# Fitting an antibody to ribosomal protein bS16

A surface that mixes charged and hydrophobic side chains poses a double problem: a binder must cover the nonpolar groups without stranding charges away from water or a partner. This site on Spiroplasma small ribosomal subunit protein bS16 is such a surface, and the binder is an antibody Fv.

Target sequence: MVKLRLKRAGKKRAAFYRIVASDARVKRDGEYIELVGTYNPINGEVQLKKDIALKWLQQGAQPTDTVRNLLSKEGVLTDLHNVKLENKKNAPKKDKPAKKAAPKKAVAPKKAAPKKEAEVKEEAAAE

Starting Fv: VH: QVQLVQSGAEVKKPGASVKVSCKASGYTDTYRETHWVRQAPGQGLEWMGYISTRFGSAKYNEKFKGKATMTSDTSASTAYMELSSLRSDDTAVYYCARTKGTYLNFYYWGQGTTVTVSS VL: DIVMTQSPSTLSASVGDRVTITCKASQSKYGEEAWYQQKPGKAPKLLISDDYYRFSGVPSRFSGSGSGTEFTLTISSLQPDDFATYFCQQNRITSSTFGQGTKLEIK

A model of the two together, with the target as the first chain:
């Protein structure tokens, strides 16, 4: 499973983060699959590869709560919704409406009740 | 051990095109983006853009839009850059590069591909 | 667009000298800074990322620092192997910019 999560940036003592796609088994400070963006919680600045973030979400990547909020504010979740609507509109309407989508691309509707583990701590750093 | 191996030198005439390859080996992360950097003779380094090898999405430096086309073949762990409508001022060494770990900076570099465009 | 202005363009120095190369970004947007060494006919080699981390195999005489939009590379005691061209770089998520380079010549 791939997550979209924050990783601490290497600059001085500033609370600065990279937004990364990573394997769920990799420790927070481990290597990542792909860089998706950066986030500065002090001034709220976000820089995103929006097309890359969107494609990861379409592949079923699970954002942490903090990353989900950032993606929402940047309009990526709206873009995801619109892509899904356009795909339905153009899909064959016959006997295949949910054949592919069922297995939980949308696992995240669960509002991600905070996992009580390290990911919650990453979320807190966004303050 | 990660290595980036580029295709060999090319000599082209004006108006032709060229496609440079960059194959990654020893890399367990086959999806990391590949950057392309140009260096004209006696000149500095110039970032051209990157390609996401997983998704085939490219981002270009505006200077090279229309000149460069970046593609990838994820199954071959290879990124490509094609230069079209070559002119003599496209003569340069072209490098591919990738990051290491959590850093944004280019730790891994290909050996460079010299493209010579002679009128 | 962000411009990285590197100075000096050419620097002549003797073995044992302390040298400093400076790079200035035209904007204060977030980026990750790096310094590269390049010898003739070779690919650039990453020396320092931001002003804290020196990569494996890079001698301790190389150090970096930076504040705001200004970043420096310092070689505390110049060695014969250090004559090369040096480039600064700032990486942002959707772009990257190099300085124009500093050729370090040994007198």
């Amino acid at each position: 499973m791939v997550k979209l999560r924050l990783k601490r940036a290497g600059k001085k003592r500033a609370a600065f983060y990279r937004i990364v796609a990573s394997d769920a088994r990799v420790k927070r400070d481990g290597e990542y699959i792909e860089l998706v963006g950066t986030y500065n919680p002090i001034n709220g600045e976000v820089q995103l590869k929006k097309d890359i973030a969107l494609k990861w979400l379409q592949q079923g990547a699970q954002p942490t709560d903090t990353v989900r909020n950032l993606l929402s504010k940047e309009g990526v979740l709206t873009d995801l919704h619109n892509v899904k609507l356009e795909n339905k509109k153009n899909a064959p309407k016959k006997d295949k409406p949910a054949k592919k989508a069922a297995p939980k691309k949308a696992v995240a509707p669960k509002k991600a009740a905070p996992k009580k583990e390290a990911e919650v701590k990453e979320e807190a750093a966004a303050e | 051990q990660v290595q980036l191996v580029q295709s060999g030198a090319e000599v082209k005439k004006p108006g032709a095109s060229v496609k440079v390859s960059c194959k990654a080996s020893g890399y367990t992360d086959t999806y990391r983006e590949t950057h392309w950097v140009r260096q004209a003779p006696g000149q500095g380094l110039e970032w051209m853009g990157y390609i996401s090898t997983r998704f085939g999405s490219a981002k270009y430096n505006e200077k090279f839009k229309g000149k460069a086309t970046m593609t990838s073949d994820t199954s071959a762990s290879t990124a490509y850059m094609e230069l079209s409508s070559l002119r003599s001022d496209d003569t340069a060494v072209y490098y591919c590069a990738r990051t290491k770990g959590t850093y944004l900076n280019f730790y891994y570099w290909g050996q460079g591909t010299t493209v010579t465009v002679s009128s | 667009d962000i411009v990285m202005t590197q100075s000096p363009s050419t620097l002549s120095a003797s073995v044992g000298d302390r040298v400093t190369i400076t790079c200035k970004a035209s904007q204060s947007k977030y980026g990750e800074e790096a310094w590269y060494q390049q010898k003739p006919g070779k690919a650039p080699k990453l020396l320092i990322s931001d002003d804290y981390y020196r990569f494996s195999g890079v001698p301790s005489r190389f150090s970096g620092s930076g504040s705001g939009t200004e970043f420096t590379l310092t070689i505390s005691s110049l060695q014969p192997d250090d004559f090369a061209t040096y480039f600064c770089q700032q990486n942002r998520i959707t772009s990257s910019t190099f300085g124009q380079g500093t050729k370090l010549e040994i007198k």

All structures and binding effects described here are computed, not measured. Binder residues carry H: (heavy chain) or L: (light chain), while target residues have no prefix. Numbering is sequential along each chain.

## Design 1: H:p.Gly101Gln

The predicted verdict on H:p.Gly101Gln is improved binding over the start. In CDR-H3, glycine grazes Glu31 and Tyr32, whereas glutamine grazes only Glu31. The binder shifts, bringing L:Lys29 against Glu45 but losing H:Arg32's contact with Tyr32 and hydrogen bonds from H:Ser57 to Lys55 and H:Thr102 to Arg18. These contacts do not readily explain the gain. This design becomes the running best.

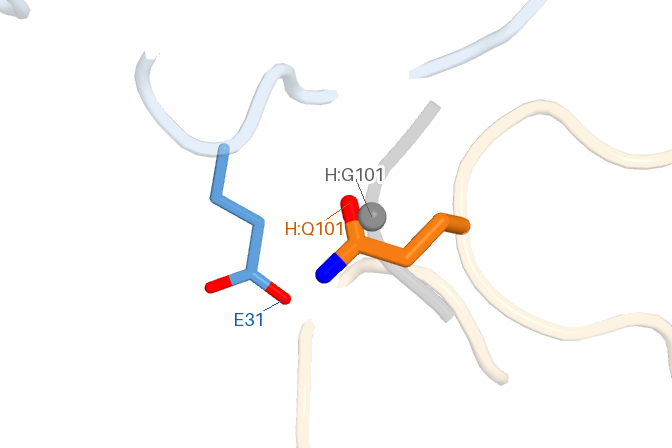
H:p.Gly101Gln beside Glu31, with the old side chain gray, the new one orange and the target blue. In every panel, a dashed line is a polar contact in that particular model; the description keeps to bonds found in a majority of the models.

## Design 2: H:p.Phe55Asn

Under H:p.Phe55Asn, predicted affinity goes down sharply. The CDR-H2 phenylalanine lies against Ile52, Lys55, Trp56 and Gln59 on a target helix. The variant cannot be placed reliably, but small, polar asparagine probably fails to replace the ring's broad nonpolar face. Phenylalanine stays.

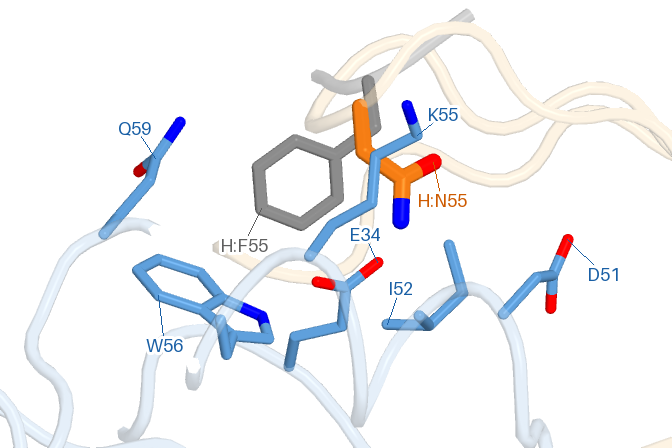
H:p.Phe55Asn overlaid on the earlier pose, near Ile52, Lys55, Trp56 and Gln59.

## Design 3: H:p.Gln101Lys and L:p.Asp50Glu

According to the model, H:p.Gln101Lys with L:p.Asp50Glu likely has little effect on binding. The lysine forms a salt bridge with Glu31, while the lengthened CDR-L2 acid loses its bridge to Arg13, and L:Thr94 leaves Lys49. Gains and losses may cancel. Neither mutation is kept.

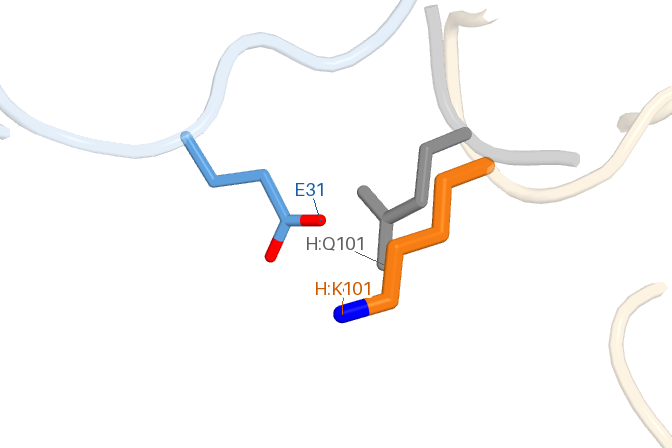
H:p.Gln101Lys near Glu31, with the old binder overlaid on the new pose.

## Design 4: H:p.Thr102Lys and L:p.Tyr30Ile

With H:p.Thr102Lys and L:p.Tyr30Ile, computed binding comes out weaker than for the running best. The CDR-H3 position trades its packing and backbone hydrogen bond with Tyr32 for a backbone bond to Arg18. In CDR-L1, tyrosine rests against Arg13, Phe16 and Thr38 and makes backbone hydrogen bonds with Glu45 and Gln47, whereas isoleucine finds no lasting partner. Other light-chain contacts with Glu45, Thr38 and Lys49 also disappear. The missing ring is a plausible cause, though neither mutation is isolated. Both are dropped.

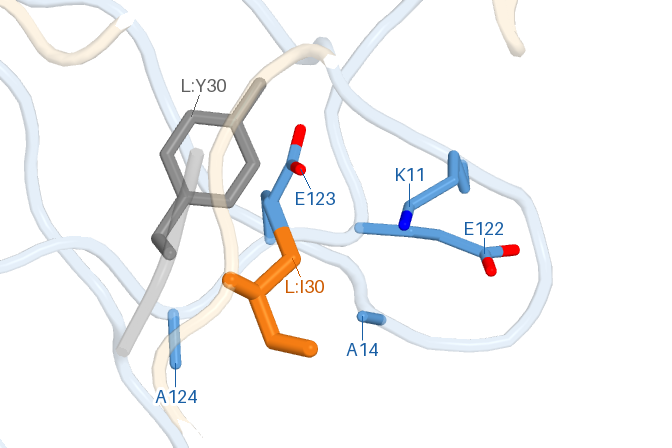
L:p.Tyr30Ile with Lys11, Ala14 and Glu122, the old binder overlaid on the new pose.

## Design 5: L:p.Tyr30Val

If L:p.Tyr30Val is engineered into this binder, the target is expected to find it a looser partner. Valine retains Phe16 and the backbone bond with Gln47 and picks up Asn40, while L:Tyr52 reaches Lys11. However, the tyrosine's contacts with Arg13, Thr38 and Glu45 are lost, suggesting that a short, branched side chain cannot span this patch. Tyrosine remains.

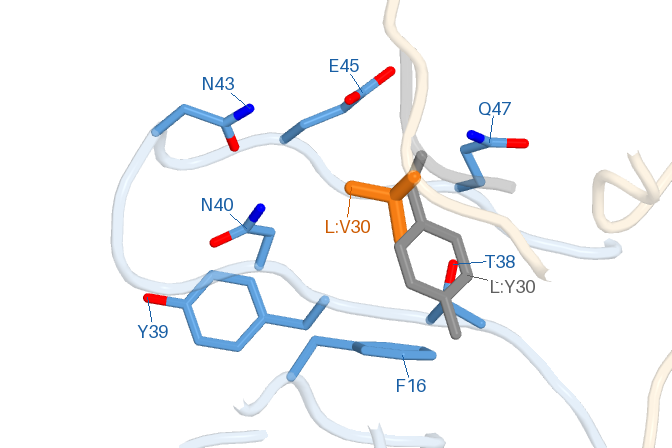
L:p.Tyr30Val near Phe16, Thr38, Asn40 and Gln47, with the old binder overlaid on the new pose.

## Design 6: L:p.Ile93Glu

The computed verdict on L:p.Ile93Glu is greatly reduced binding. This CDR-L3 isoleucine nestles among Leu35, Gly37, Thr38, Gln47, Leu48 and Lys49, mostly strand residues. No trustworthy arrangement emerges for the variant. A carboxylate here would probably shed water at a cost that the neighboring leucines cannot repay. Isoleucine is retained.

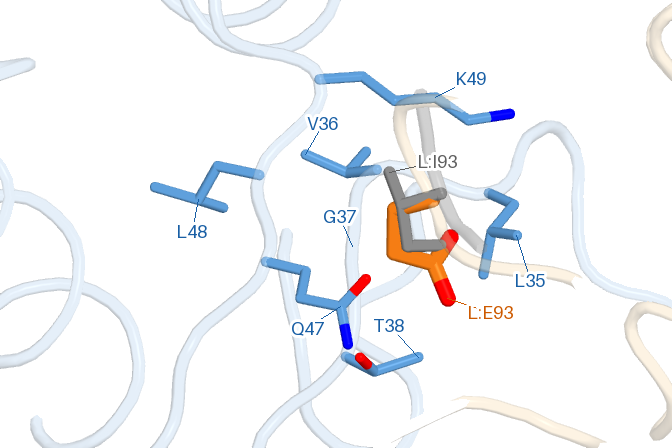
L:p.Ile93Glu among Leu35, Thr38, Gln47, Leu48 and Lys49.

## Design 7: H:p.Phe55Tyr

Under H:p.Phe55Tyr, modelled affinity goes down. The binder moves, and the ring keeps Lys55 but loses Ile52, Trp56 and Gln59. Tyrosine adds only a hydroxyl, which may be too bulky or polar for this spot. The penalty is milder than with asparagine, consistent with a ring preserving part of the fit. Phenylalanine again stays.

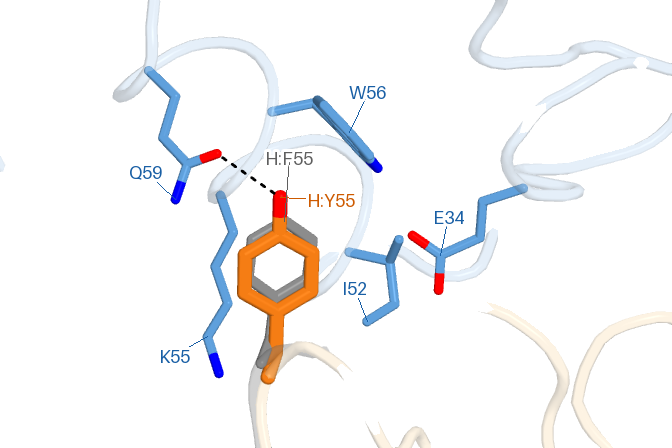
H:p.Phe55Tyr beside Ile52, Lys55, Trp56 and Gln59.

## Design 8: H:p.Glu33Ser

From what the model says, H:p.Glu33Ser likely diminishes binding severely. The CDR-H1 glutamate forms a salt bridge with Lys49, a residue also flanked by H:Tyr50 and L:Ile93. The variant's placement is uncertain, but short, neutral serine would presumably leave this partly enclosed lysine without a countercharge. Glutamate is kept.

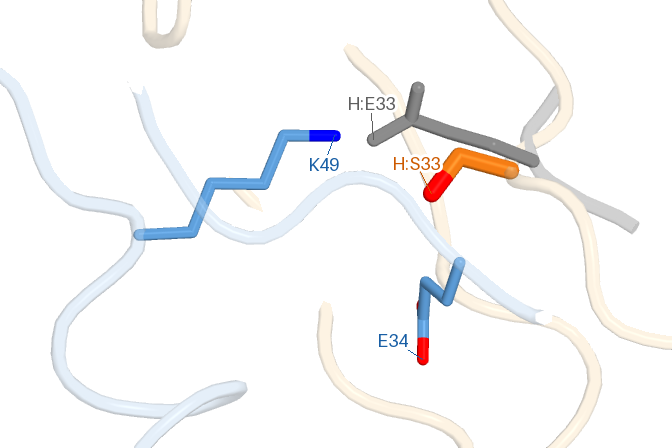
H:p.Glu33Ser near Glu34 and Lys49.

## Design 9: H:p.Ser52Thr

With H:p.Ser52Thr, predicted binding comes out stronger than for the running best. Serine in CDR-H2 only brushes Glu34 and Ile52, whereas threonine settles against Ile52 as the binder adjusts. Its extra methyl group plausibly adds hydrophobic contact without sacrificing the hydroxyl. The mutation joins H:Gln101 in the running best.

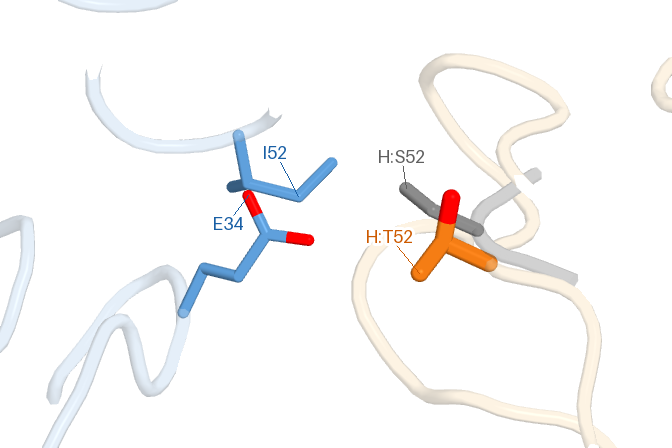
H:p.Ser52Thr beside Glu34 and Ile52.

## Design 10: H:p.Thr102Trp and L:p.Lys29Ile

If H:p.Thr102Trp and L:p.Lys29Ile are introduced, the target is predicted to find the binder a much looser partner. Beforehand, H:Thr102 lies against Tyr32, and L:Lys29 in CDR-L1 against Glu45. Afterward, the complex cannot be modelled with confidence. Tryptophan may crowd CDR-H3, and isoleucine removes a positive charge near an acid, but their effects cannot be separated. Neither is carried forward.

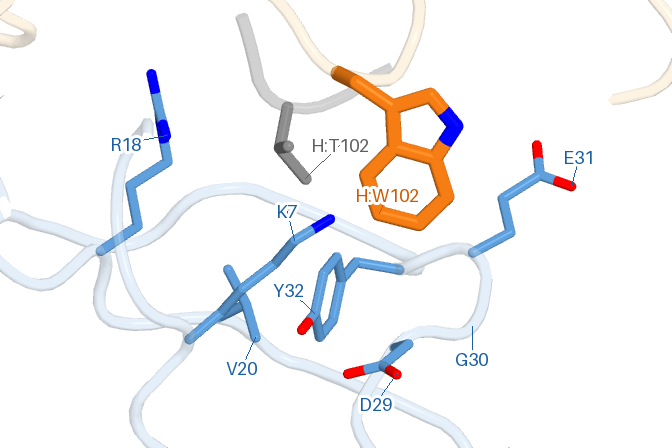
H:p.Thr102Trp overlaid on the earlier pose, near Lys7, Arg18 and Tyr32.

## Design 11: H:p.Tyr50Lys and L:p.Tyr52Phe

The predicted verdict on H:p.Tyr50Lys with L:p.Tyr52Phe is sharply reduced binding. H:Tyr50 in CDR-H2 leans on Lys49, and L:Tyr52 in CDR-L2 on Lys12. The variant has no dependable geometry. Placing a positive charge beside Lys49 seems more disruptive than removing a hydroxyl, although this pairing cannot establish that. Both tyrosines remain.

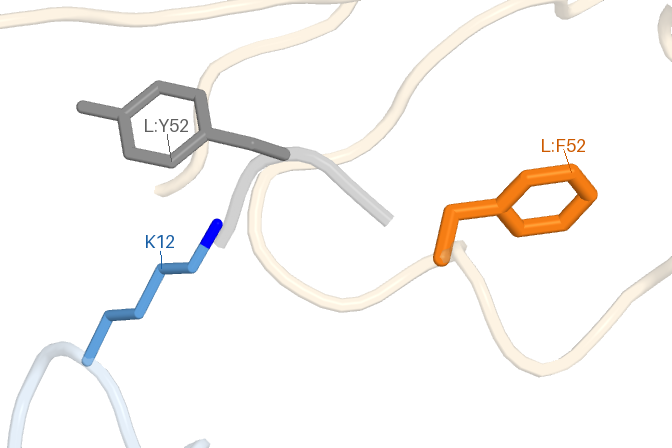
L:p.Tyr52Phe overlaid on the earlier pose, beside Lys12.

## Design 12: H:p.Ser57Tyr and L:p.Tyr52Ala

Under H:p.Ser57Tyr and L:p.Tyr52Ala, computed affinity goes down. Where the CDR-H2 serine skims Asp51 and Ile52, tyrosine presses against both and hydrogen-bonds to Asp51. Meanwhile, alanine scarcely reaches Lys12, and L:Asp51 loses its salt bridge with Arg13. The light-chain losses may outweigh the new contacts, but neither mutation is tested alone. The pair is set aside.

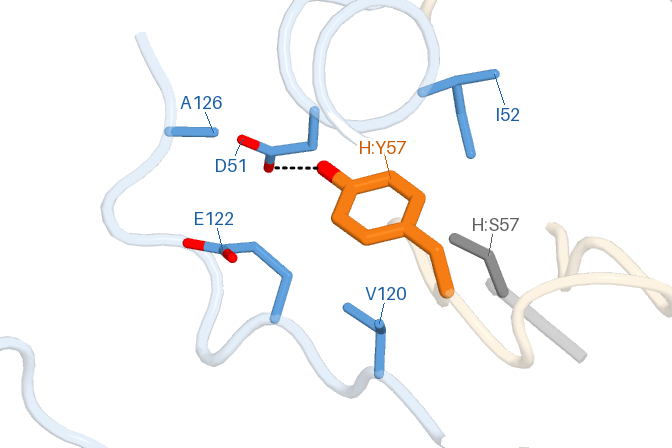
H:p.Ser57Tyr near the target's Asp51 and Ile52.

## Design 13: H:p.Arg54Tyr and H:p.Gln101Gly

The model indicates that H:p.Arg54Tyr with H:p.Gln101Gly likely enhances binding. In CDR-H2, tyrosine keeps arginine's contact with Trp56 and adds Pro109, both natural partners for an aromatic ring. The restored glycine exchanges a glancing contact with Glu31 for a backbone hydrogen bond with Tyr32.

As the binder resettles, H:Arg32 hydrogen-bonds to Tyr32, H:Thr102 meets Lys7 and L:Arg92 meets Gln47, although the bridge from L:Asp51 to Arg13 breaks. Because glutamine outranks glycine in design 1, tyrosine may drive the gain, but glycine could behave differently in this setting. Both mutations enter the running best.

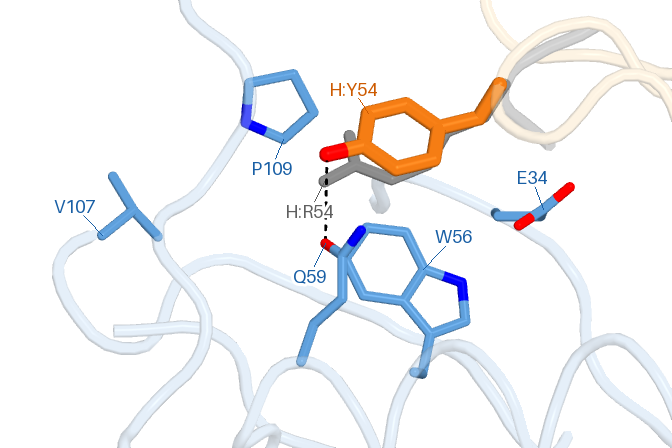
H:p.Arg54Tyr near Trp56 and Pro109, with the old binder overlaid on the new pose.

## Design 14: H:p.Asp29Phe

With H:p.Asp29Phe, modelled binding comes out far weaker than for the running best. The CDR-H1 aspartate only skirts Glu31 and Ile33, and phenylalanine makes no persistent contact. The binder shifts: H:Tyr54 gains Ile33, but L:Tyr30 loses its backbone bond with Glu45, L:Arg92 leaves Gln47 and L:Ile93 leaves Leu48. Local contacts do not explain so large a penalty, which may arise indirectly through loop shape. Aspartate stays.

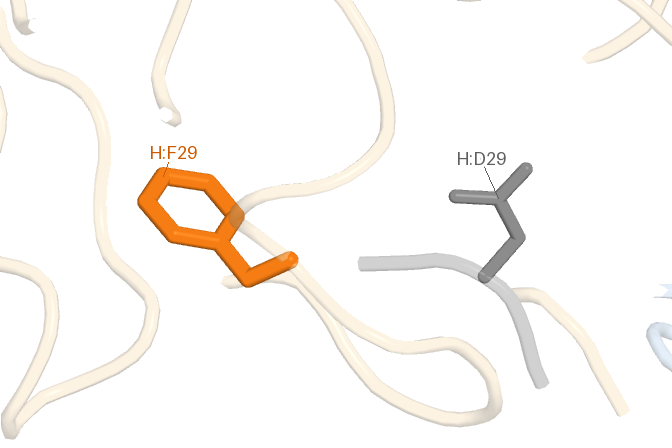
H:p.Asp29Phe, with the old binder overlaid on the new pose and no target residue close enough to draw.

## Design 15: H:p.Tyr27Glu

If H:p.Tyr27Glu is engineered in, the target is expected to find the binder an essentially unchanged partner. Although the binder moves, neither side chain at this CDR-H1 position consistently engages the target, which probably explains the tolerance. The mutation is not adopted.

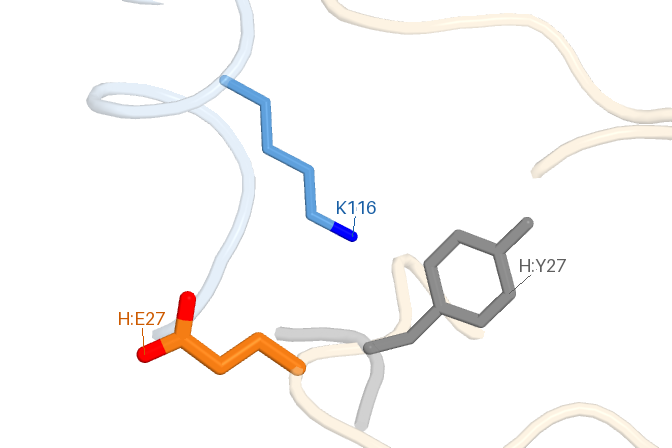
H:p.Tyr27Glu with Lys116, the old binder overlaid on the new pose.

## What bS16 wants from a binder

Design 13 is the overall best, with a confidently modelled interface and far better predicted binding than the start. Its net changes are H:p.Ser52Thr and H:p.Arg54Tyr.

Final Fv: VH: QVQLVQSGAEVKKPGASVKVSCKASGYTDTYRETHWVRQAPGQGLEWMGYITTYFGSAKYNEKFKGKATMTSDTSASTAYMELSSLRSDDTAVYYCARTKGTYLNFYYWGQGTTVTVSS VL: DIVMTQSPSTLSASVGDRVTITCKASQSKYGEEAWYQQKPGKAPKLLISDDYYRFSGVPSRFSGSGSGTEFTLTISSLQPDDFATYFCQQNRITSSTFGQGTKLEIK

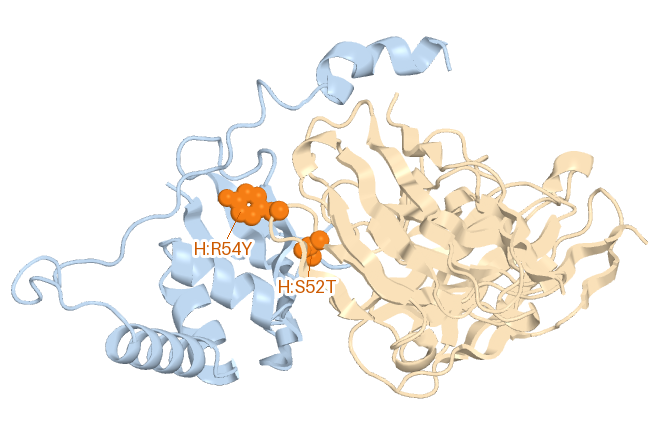
The final complex, with the target pale blue, the binder pale orange and side chains that differ from the start as orange spheres.

Against the target helix, the predictions favor phenylalanine at H:55, threonine at H:52 and tyrosine at H:54, the last tested only alongside H:Gly101. Across the strands and nearby loops, they favor hydrophobic L:Ile93 and the broad ring of L:Tyr30. Target charges are met by acids: H:Glu33 pairs with Lys49, L:Glu32 with Arg18 and L:Asp50 with Arg13, though only the first is tested alone.

The predictions argue against polar replacements at H:55, a carboxylate at L:93, smaller aliphatic residues at L:30, removing the acid at H:33 and placing phenylalanine at H:29. Less certainly, since the evidence comes from paired mutations, they favor keeping compact H:Thr102 and the tyrosines at H:50 and L:52 that rest against target lysines.